Student: The target is a DUF937 domain-containing protein from Mesonia, and this is its sequence: MLDSILGSLKDQVAGKLETEAGVDSSNVGGVMDVVKSVAMDKIGGEMLGGGLSSVMNLFSGKSNSTAADSLQTSLTTGVVNGLIEKMGFSKEKSSTVTNIVVPVLINLISKKNDETAEDDASPLKSLFGSAAASGLGDKLGGFFN
The binder is a 78-residue miniprotein, which starts out as: PSLAEVRREIAESRRELQRAQRESYNELLRIVAERIASGDPGAGDRNFDDLLTYVIAMNGRIRHANRKWPEMLREAAQ
Every structure and every change in binding here is the output of a computational model judging predicted interfaces, not a measurement. The first mutant carries D50Y, N59T, I62L and H64L, all in the binder's helix 2. What happens?

Tutor: The modelled interaction gets much weaker, so the starting design remains the best design so far. There, the binder's N59 hydrogen-bonds to the backbone of the target's M56, D50 sits against the target's L127, and H64 rests on E118 and F144. I62 only grazes M56. In the mutant, the model can't place any of the four new side chains with confidence. One likely factor is that threonine lacks the amide asparagine uses for hydrogen bonding, but the four swaps can't be separated.

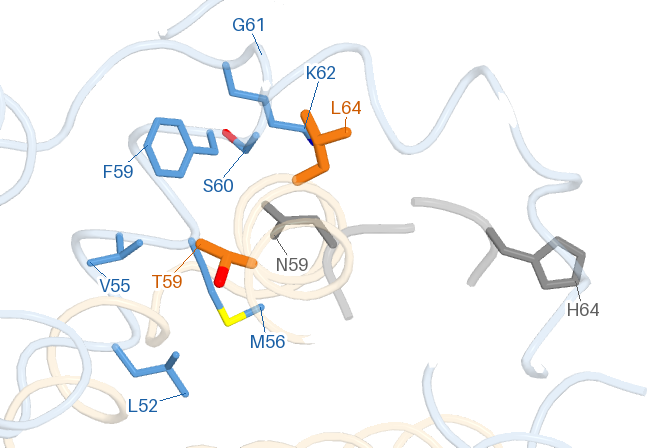
N59T and H64L near the target's M56, F59 and S60, with old side chains gray, new ones orange and target residues blue, laid onto the earlier design's pose. In every panel, a dashed line is a polar contact in that particular model; a bond that most other predictions lack is treated as absent in the text.

Student: Back to the starting design, then. What about E27Y in helix 1 with F48L, V55M and A65S in helix 2?

Tutor: This is predicted to diminish binding sharply, and nothing is kept. The binder's F48 lies across a greasy patch of the target: L2, A39, M40, I43, G44 and M47. V55 covers M47, V55, M56 and F59, E27 lies along F128, A133 and L136, and A65 touches F144. None of the replacements settles into a reliable position. Leucine has no aromatic ring, so it may cover F48's broad patch less well.

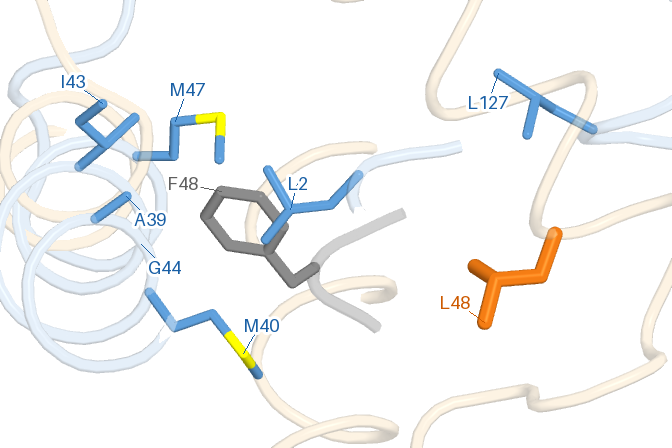
F48L beside the target's L2, M40, I43 and M47, laid onto the earlier design's pose.

Student: Next is S24A in helix 1, plus L51Q, G60A and R61L in helix 2.

Tutor: Much weaker again in the model, so the best design so far stands. This time the new contacts can be read. R61 hydrogen-bonds to the backbone of the target's E118 and D119; L61 has only nonpolar contacts with L124, F143 and F144. Q51 keeps M47 but loses L48, and A24 loses F128. A60 gains T116. The binder's Q21 and T53 also lose contacts. Leucine's inability to hydrogen-bond through its side chain probably matters, though the bundle hides each swap's share.

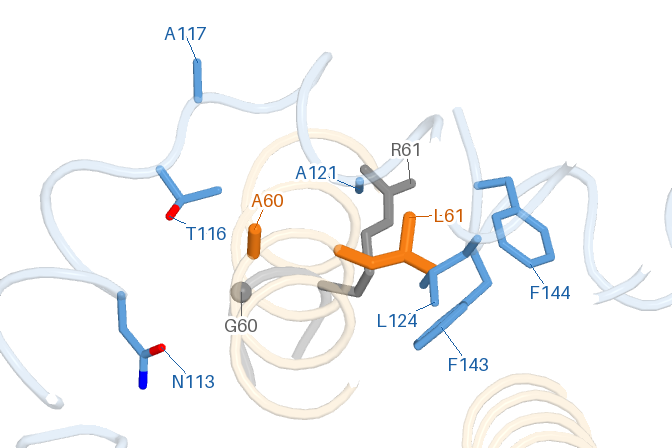
R61L and G60A near the target's T116, L124, F143 and F144.

Student: Suppose R61 becomes isoleucine instead: R61I, with L17M in helix 1 and L52I and I62M in helix 2?

Tutor: Binding is again predicted to fall steeply, and the swaps are dropped. Before them, the binder's L17 sits on the target's F143 and F144, L52 on M1 and F59, and R61 makes its backbone hydrogen bonds. Afterwards, no contact at the four positions can be trusted. Isoleucine, like leucine, can't replace arginine's hydrogen bonds, which may be part of the trouble.

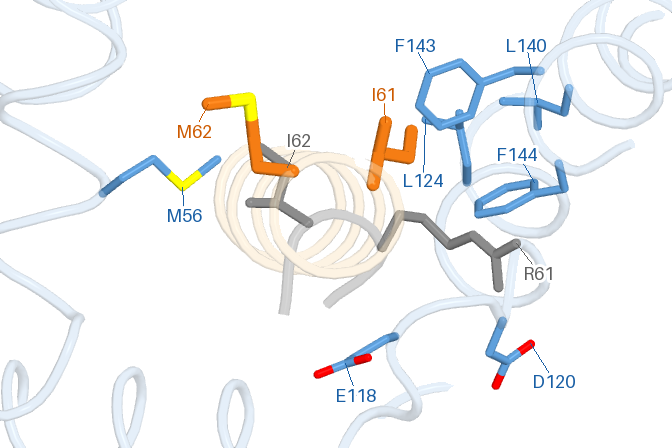
R61I and I62M near the target's M56, E118, L124 and F144.

Student: And L17Q and L29M in helix 1, with V55A and A65G in helix 2?

Tutor: A large predicted loss, so the starting design is still the one to build on. L17 and A65 both touch the target's F144, L29 touches L48, and V55 fills a spot among M47, V55, M56 and F59. The model finds no dependable placement for the new residues. Alanine is smaller than valine and may leave that spot underfilled.

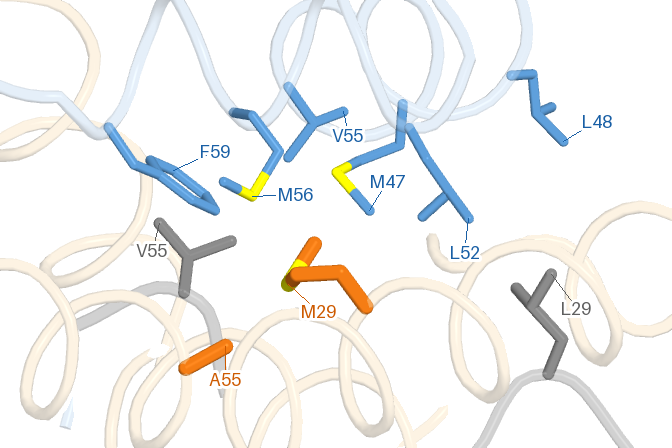
V55A and L29M near the target's M47, L48, V55, M56 and F59.

Student: Now Q21L and V32I in helix 1, and I56Y and A57I in helix 2.

Tutor: The modelled interaction weakens greatly, and none of these is carried forward. The binder's I56 starts against the target's M1, I109, K112 and N113, A57 against L124, and Q21 against M56, while V32 merely brushes L48. All four contacts become uncertain. Isoleucine is much bulkier than alanine, so crowding at position 57 is one possible cause.

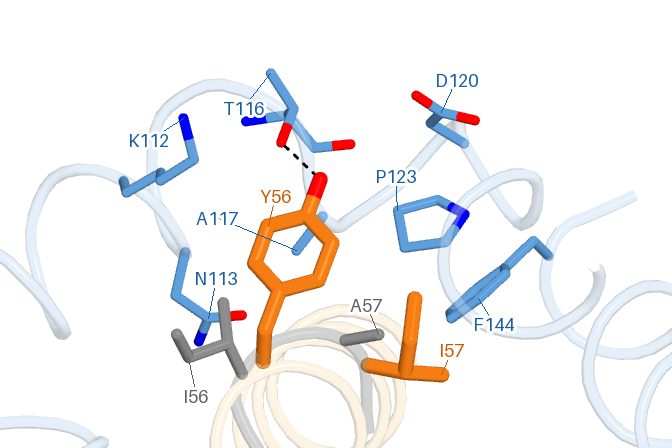
I56Y and A57I near the target's K112, N113, T116 and P123.

Student: What if acids go in: L17E in helix 1, and L52M, Y54D and A57D in helix 2?

Tutor: Binding is predicted to drop by a wide margin, leaving the best design so far unchanged. Y54 lies against the target's L52, L124, L127 and F128, A57 against L124, and L17 against F143 and F144. With the swaps, the model is unsure of every one of these contacts. Three of the new side chains put negative charge where the old contacts are largely greasy, which plausibly costs binding.

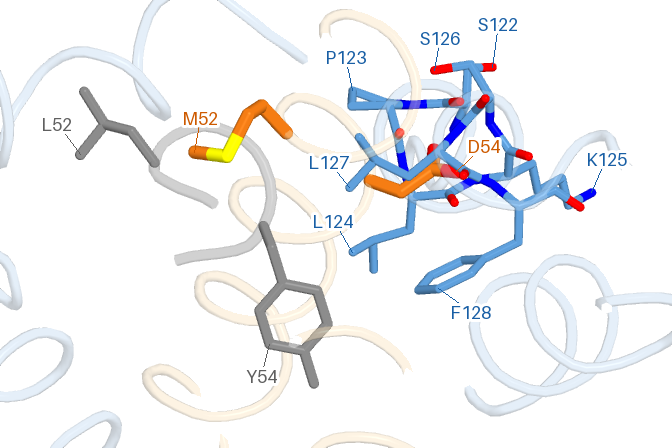
L52M and Y54D near the target's P123, L124, L127 and F128, laid onto the earlier design's pose.

Student: The next mutant has L17M in helix 1 and G44S, L51F and G60T in helix 2.

Tutor: Much weaker, by the model's reckoning, so we return to the starting design. L51 contacts the target's M47 and L48; G44 makes only slight contact with M40, and G60 with N113 and E118. No firm new contacts emerge. Phenylalanine is larger and stiffer than leucine, so it may fit poorly at position 51, but the other swaps could matter as much.

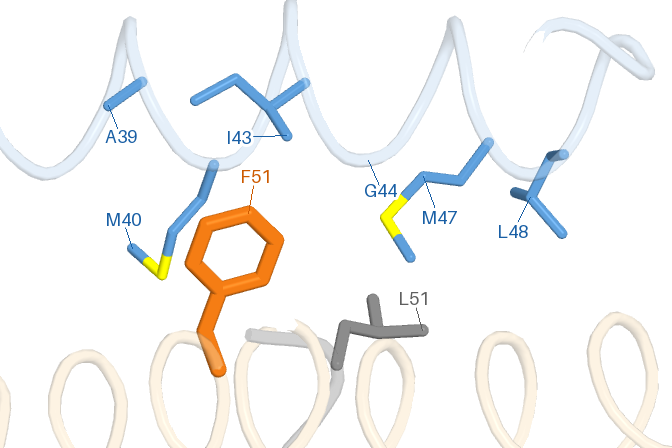
L51F near the target's M40, I43, G44, M47 and L48.

Student: How about S13Y and A20V in helix 1, with N59Y and A65M in helix 2?

Tutor: That too is predicted to diminish binding strongly, and it isn't kept. Y13 still touches the target's F143, but V20 and M65 hold no steady contact, where A20 had L140 and A65 had F144. Y59 reaches S60 and N113 yet gives up N59's hydrogen bond to the M56 backbone. Losing that polar contact probably hurts.

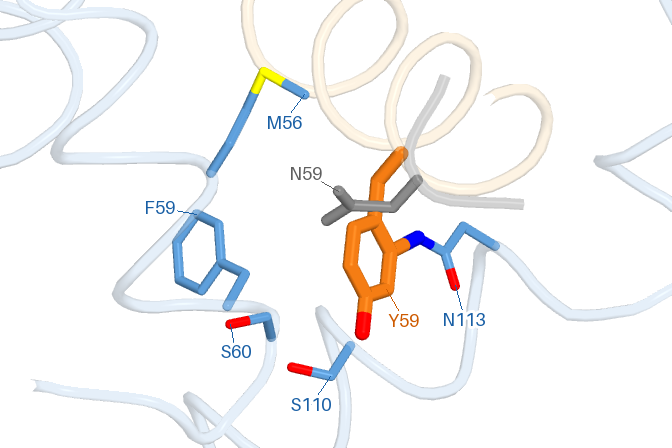
N59Y near the target's M56, F59, S60 and N113.

Student: Then E23F in helix 1, and D45T, H64E and R67I in helix 2?

Tutor: The model expects far weaker binding, so the starting residues stay. E23 forms a salt bridge with the target's K139, and R67 forms one with E118. H64 also rests on E118, while D45 is only lightly in touch with K36 and M40. The new side chains have no reliable placement. Neither phenylalanine nor isoleucine carries a charge, so both salt bridges go, a likely contributor.

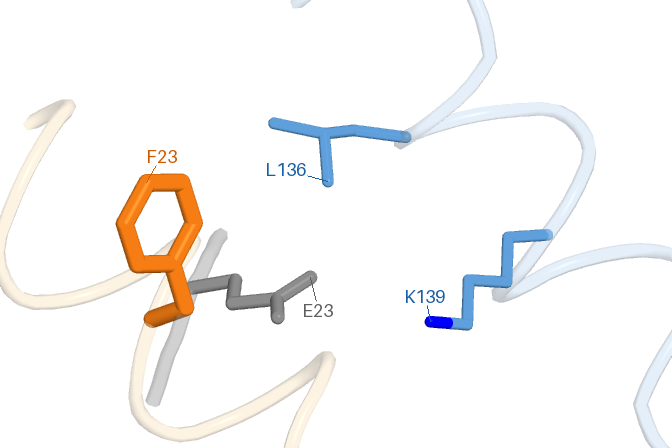
E23F near the target's L136 and K139, laid onto the earlier design's pose.

Student: Next, L17F in helix 1 with D45E, Y54F and I56F in helix 2.

Tutor: This mutant is predicted to boost binding, and all four swaps are carried forward as the new best design so far. F17 keeps the target's F143 and F144 and adds L140. F56 keeps I56's contacts and adds T116. E45 gains a salt bridge with K36, despite sitting near the like-charged D3, and F54 holds the same four contacts as Y54. Larger aromatic side chains may simply cover more greasy surface, though no single swap can claim the gain.

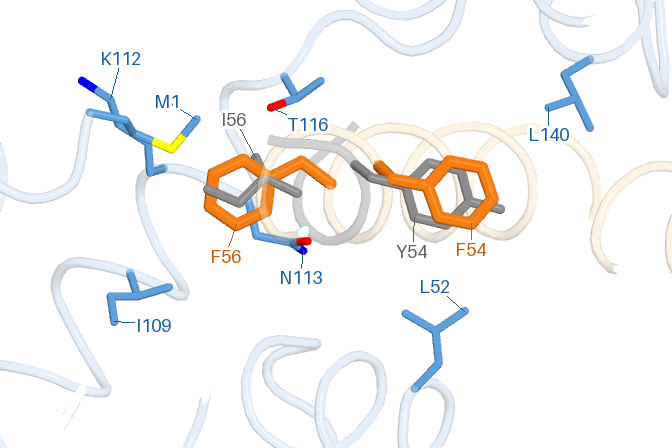
I56F and Y54F near the target's M1, L52, I109, N113 and T116.

Student: On that new best, try E16P, F17V and A20V in helix 1, and L51D in helix 2.

Tutor: Predicted binding falls a long way, so F17 and the other three residues stay. E16, F17 and A20 all contact the target's F143, with A20 also on K139, and L51 sits on M47 and L48. The mutant's contacts can't be assigned with confidence. Aspartate puts a charge against the nonpolar M47 and L48, which may be costly.

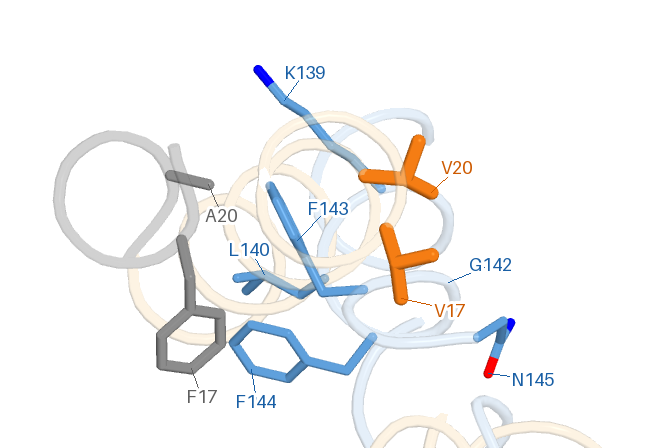
F17V and A20V near the target's K139, L140, F143 and F144, laid onto the earlier design's pose.

Student: And E16R in helix 1 with F48E, R63Y and N66M in helix 2?

Tutor: A severe predicted weakening; the best design so far holds. F48 still covers the target's L2, M40, I43, G44 and M47. R63 pairs with E118 in a salt bridge and hydrogen-bonds to the backbone of N113 and T116. Neither set of contacts can be confirmed after the swaps. A charged glutamate is a poor match for F48's greasy patch, so that is one probable problem.

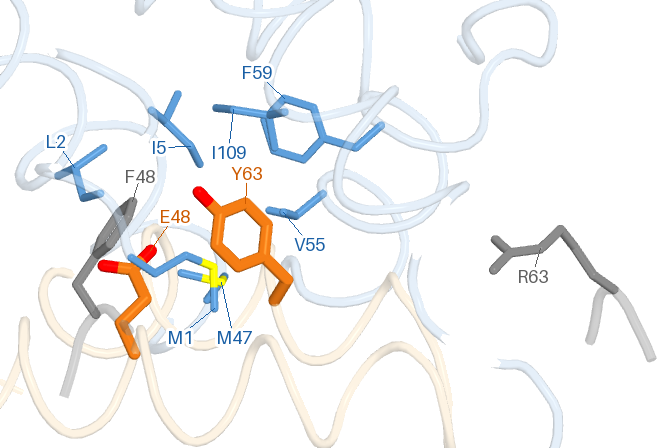
R63Y and F48E near the target's M1, L2, M47, F59 and I109, laid onto the earlier design's pose.

Student: What of E27D in helix 1, plus F48M, D49L and L52F in helix 2?

Tutor: The modelled interaction gets far weaker, and the swaps are discarded. D49 hydrogen-bonds to the backbone of the target's M1 and L2, next to F48's patch, while L52 touches M1, M47, F59 and I109. E27 lies on F128 and L136. The model commits to no new contacts. Leucine can't make D49's hydrogen bonds, which may explain some of the loss.

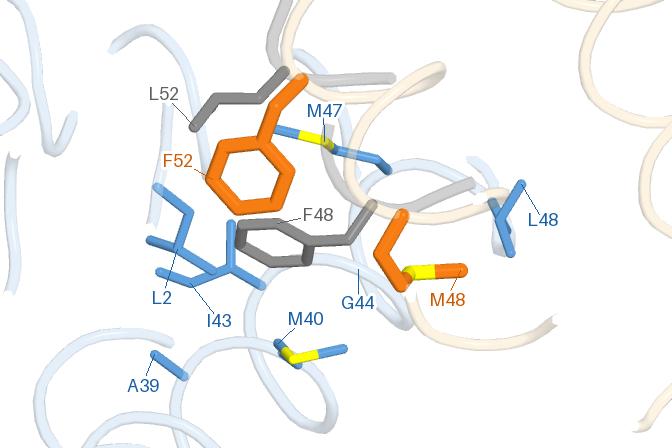
F48M and L52F near the target's L2, M40, I43, M47 and L48.

Student: Now four in helix 2: G44P, F54Y, R61Y and H64F.

Tutor: Predicted binding is essentially unchanged, so the best design so far keeps its own residues. P44 touches the target's M40 as faintly as G44 did. Y54 loses F128. R61's side-chain hydrogen bonds go, but Y61 gains a backbone-to-backbone one with E118 and contacts D119, L124 and L140. F64 gives up H64's hydrogen bond to the F144 backbone while adding contact with E118 and D119. The gains and losses may roughly cancel.

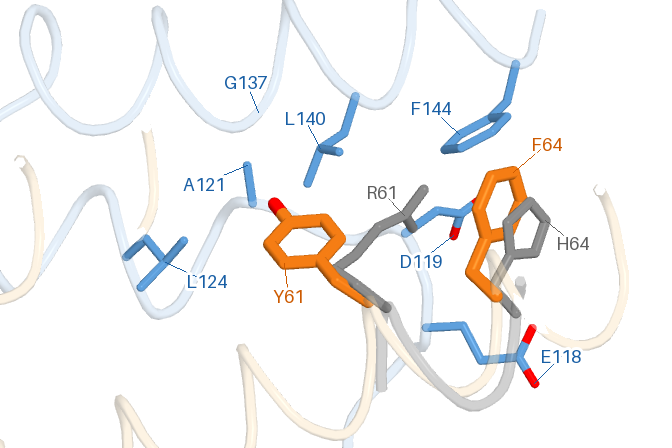
R61Y and H64F near the target's E118, D119, L124, L140 and F144.

Student: Next come A20V, Q21R and S24A in helix 1, and L51M in helix 2.

Tutor: The modelled interaction gets stronger, and these four join the earlier swaps in a new best design so far. V20 adds the target's L140 to K139 and F143. R21 now rests on L52 and M56, which Q21 barely met, and A24 adds L136 to F128 and L140. M51 trades L48 for G44 while keeping M47. Valine's extra greasy bulk may help here. A20V and S24A also appeared in much weaker mutants, so their value seems to depend on their companions.

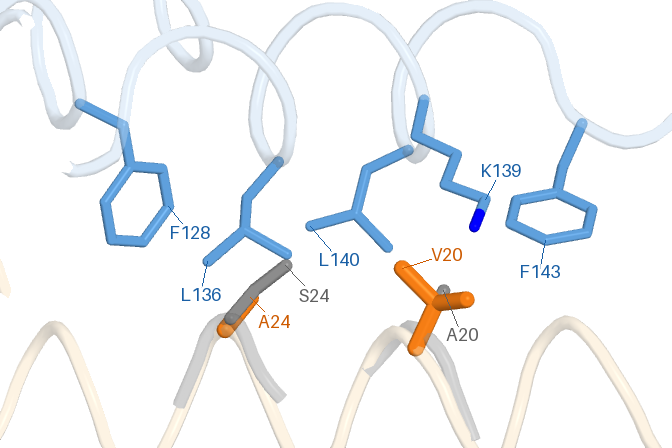
A20V and S24A near the target's F128, L136, K139, L140 and F143.

Student: From there, Y25W and E27L in helix 1, with N59F and R63S in helix 2?

Tutor: Binding is predicted to suffer badly, so all four revert. Y25 hydrogen-bonds to the backbone of the target's M47, G51 and L52; W25 keeps only packing on M47 and L52. F59 loses N59's hydrogen bonds to M56 and N113. R63 has salt bridges with D114 and E118, and S63 scarcely reaches E118. L27 keeps F128 and A133 but not L136. The shared loss of polar and charged contacts is the likeliest reason.

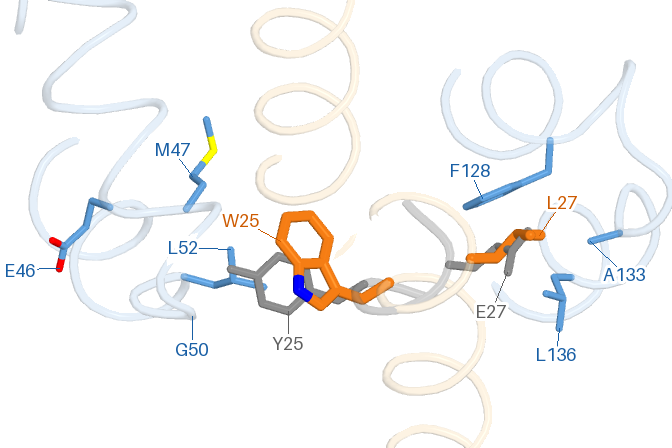
Y25W and E27L near the target's M47, G50, L52, F128 and L136.

Student: And R19K in helix 1 with M51K, F56P and R63V in helix 2?

Tutor: Much weaker in the model, so the best design so far is untouched. F56 had covered the target's M1, I109, K112, N113 and T116, M51 had met G44 and M47, and R63 had its two salt bridges. R19 sits near the like-charged K139. No replacement is placed with any certainty. Valine has no charge to offer D114 and E118, a probable part of the loss.

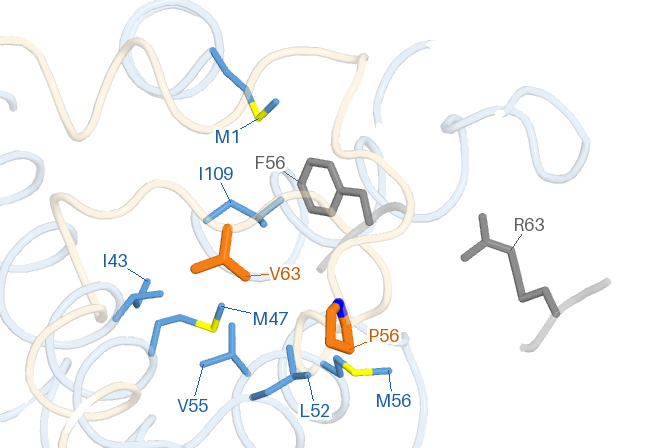
F56P and R63V near the target's M1, M47, L52, V55 and I109, laid onto the earlier design's pose.

Student: What about L28Y in helix 1, with F48I, I62V and N66K in helix 2?

Tutor: Predicted binding gets weaker, though less drastically than in many of the mutants above, and the swaps aren't kept. I48 holds the target's L2 and M40 but loses A39, I43 and G44. Y28 leaves L127 and F128 for M47, and K66 comes near the like-charged K62. V62 changes little. Y25 gains a hydrogen bond to the G50 backbone, evidently not enough to compensate. Without an aromatic ring, isoleucine probably covers less of the patch.

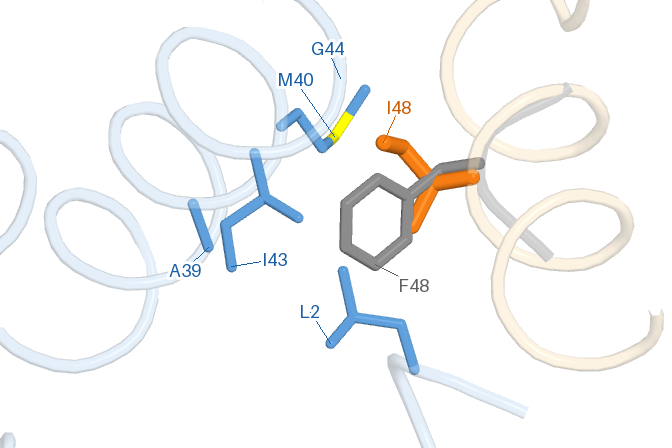
F48I near the target's L2, A39, M40, I43 and G44.

Student: So which design is the overall best?

Tutor: The one carrying L17F, A20V, Q21R, S24A, D45E, L51M, Y54F and I56F, which is predicted to bind better than the start: PSLAEVRREIAESRREFQRVRREAYNELLRIVAERIASGDPGAGERNFDDMLTFVFAMNGRIRHANRKWPEMLREAAQ

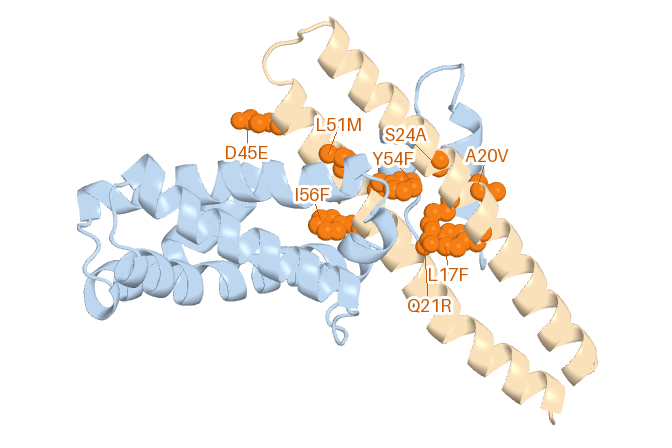
The whole final complex, with the target pale blue, the binder pale orange and the side chains that differ from the start shown as orange spheres.

Student: What does this target want from a binder, then?

Tutor: The predictions favor a greasy, largely aromatic face with polar contacts around it. In helix 2, they favor phenylalanine at 48, over the target's L2, M40 and I43; leucine, methionine, isoleucine and glutamate there all came in weaker mutants. Phenylalanine at 56 and 17 belongs to the best design, with F17 lying on L140, F143 and F144. Position 54 seems to accept phenylalanine or tyrosine, while the mutant with aspartate was much weaker. Position 51 favors a flexible nonpolar side chain, leucine or methionine.

Polar side chains matter too. The predictions favor keeping Y25, D49 and N59 for their hydrogen bonds to the target's backbone, and R63 and R67 for their salt bridges with its acids. Arginine at 61 also looks useful, though tyrosine appeared there with no net change. What to avoid is charge against the greasy patches, and nonpolar replacements where a side chain hydrogen-bonds or pairs charges. Because swaps were always tested in groups, treat each of these as a well-supported guess, not a proven rule for a single position.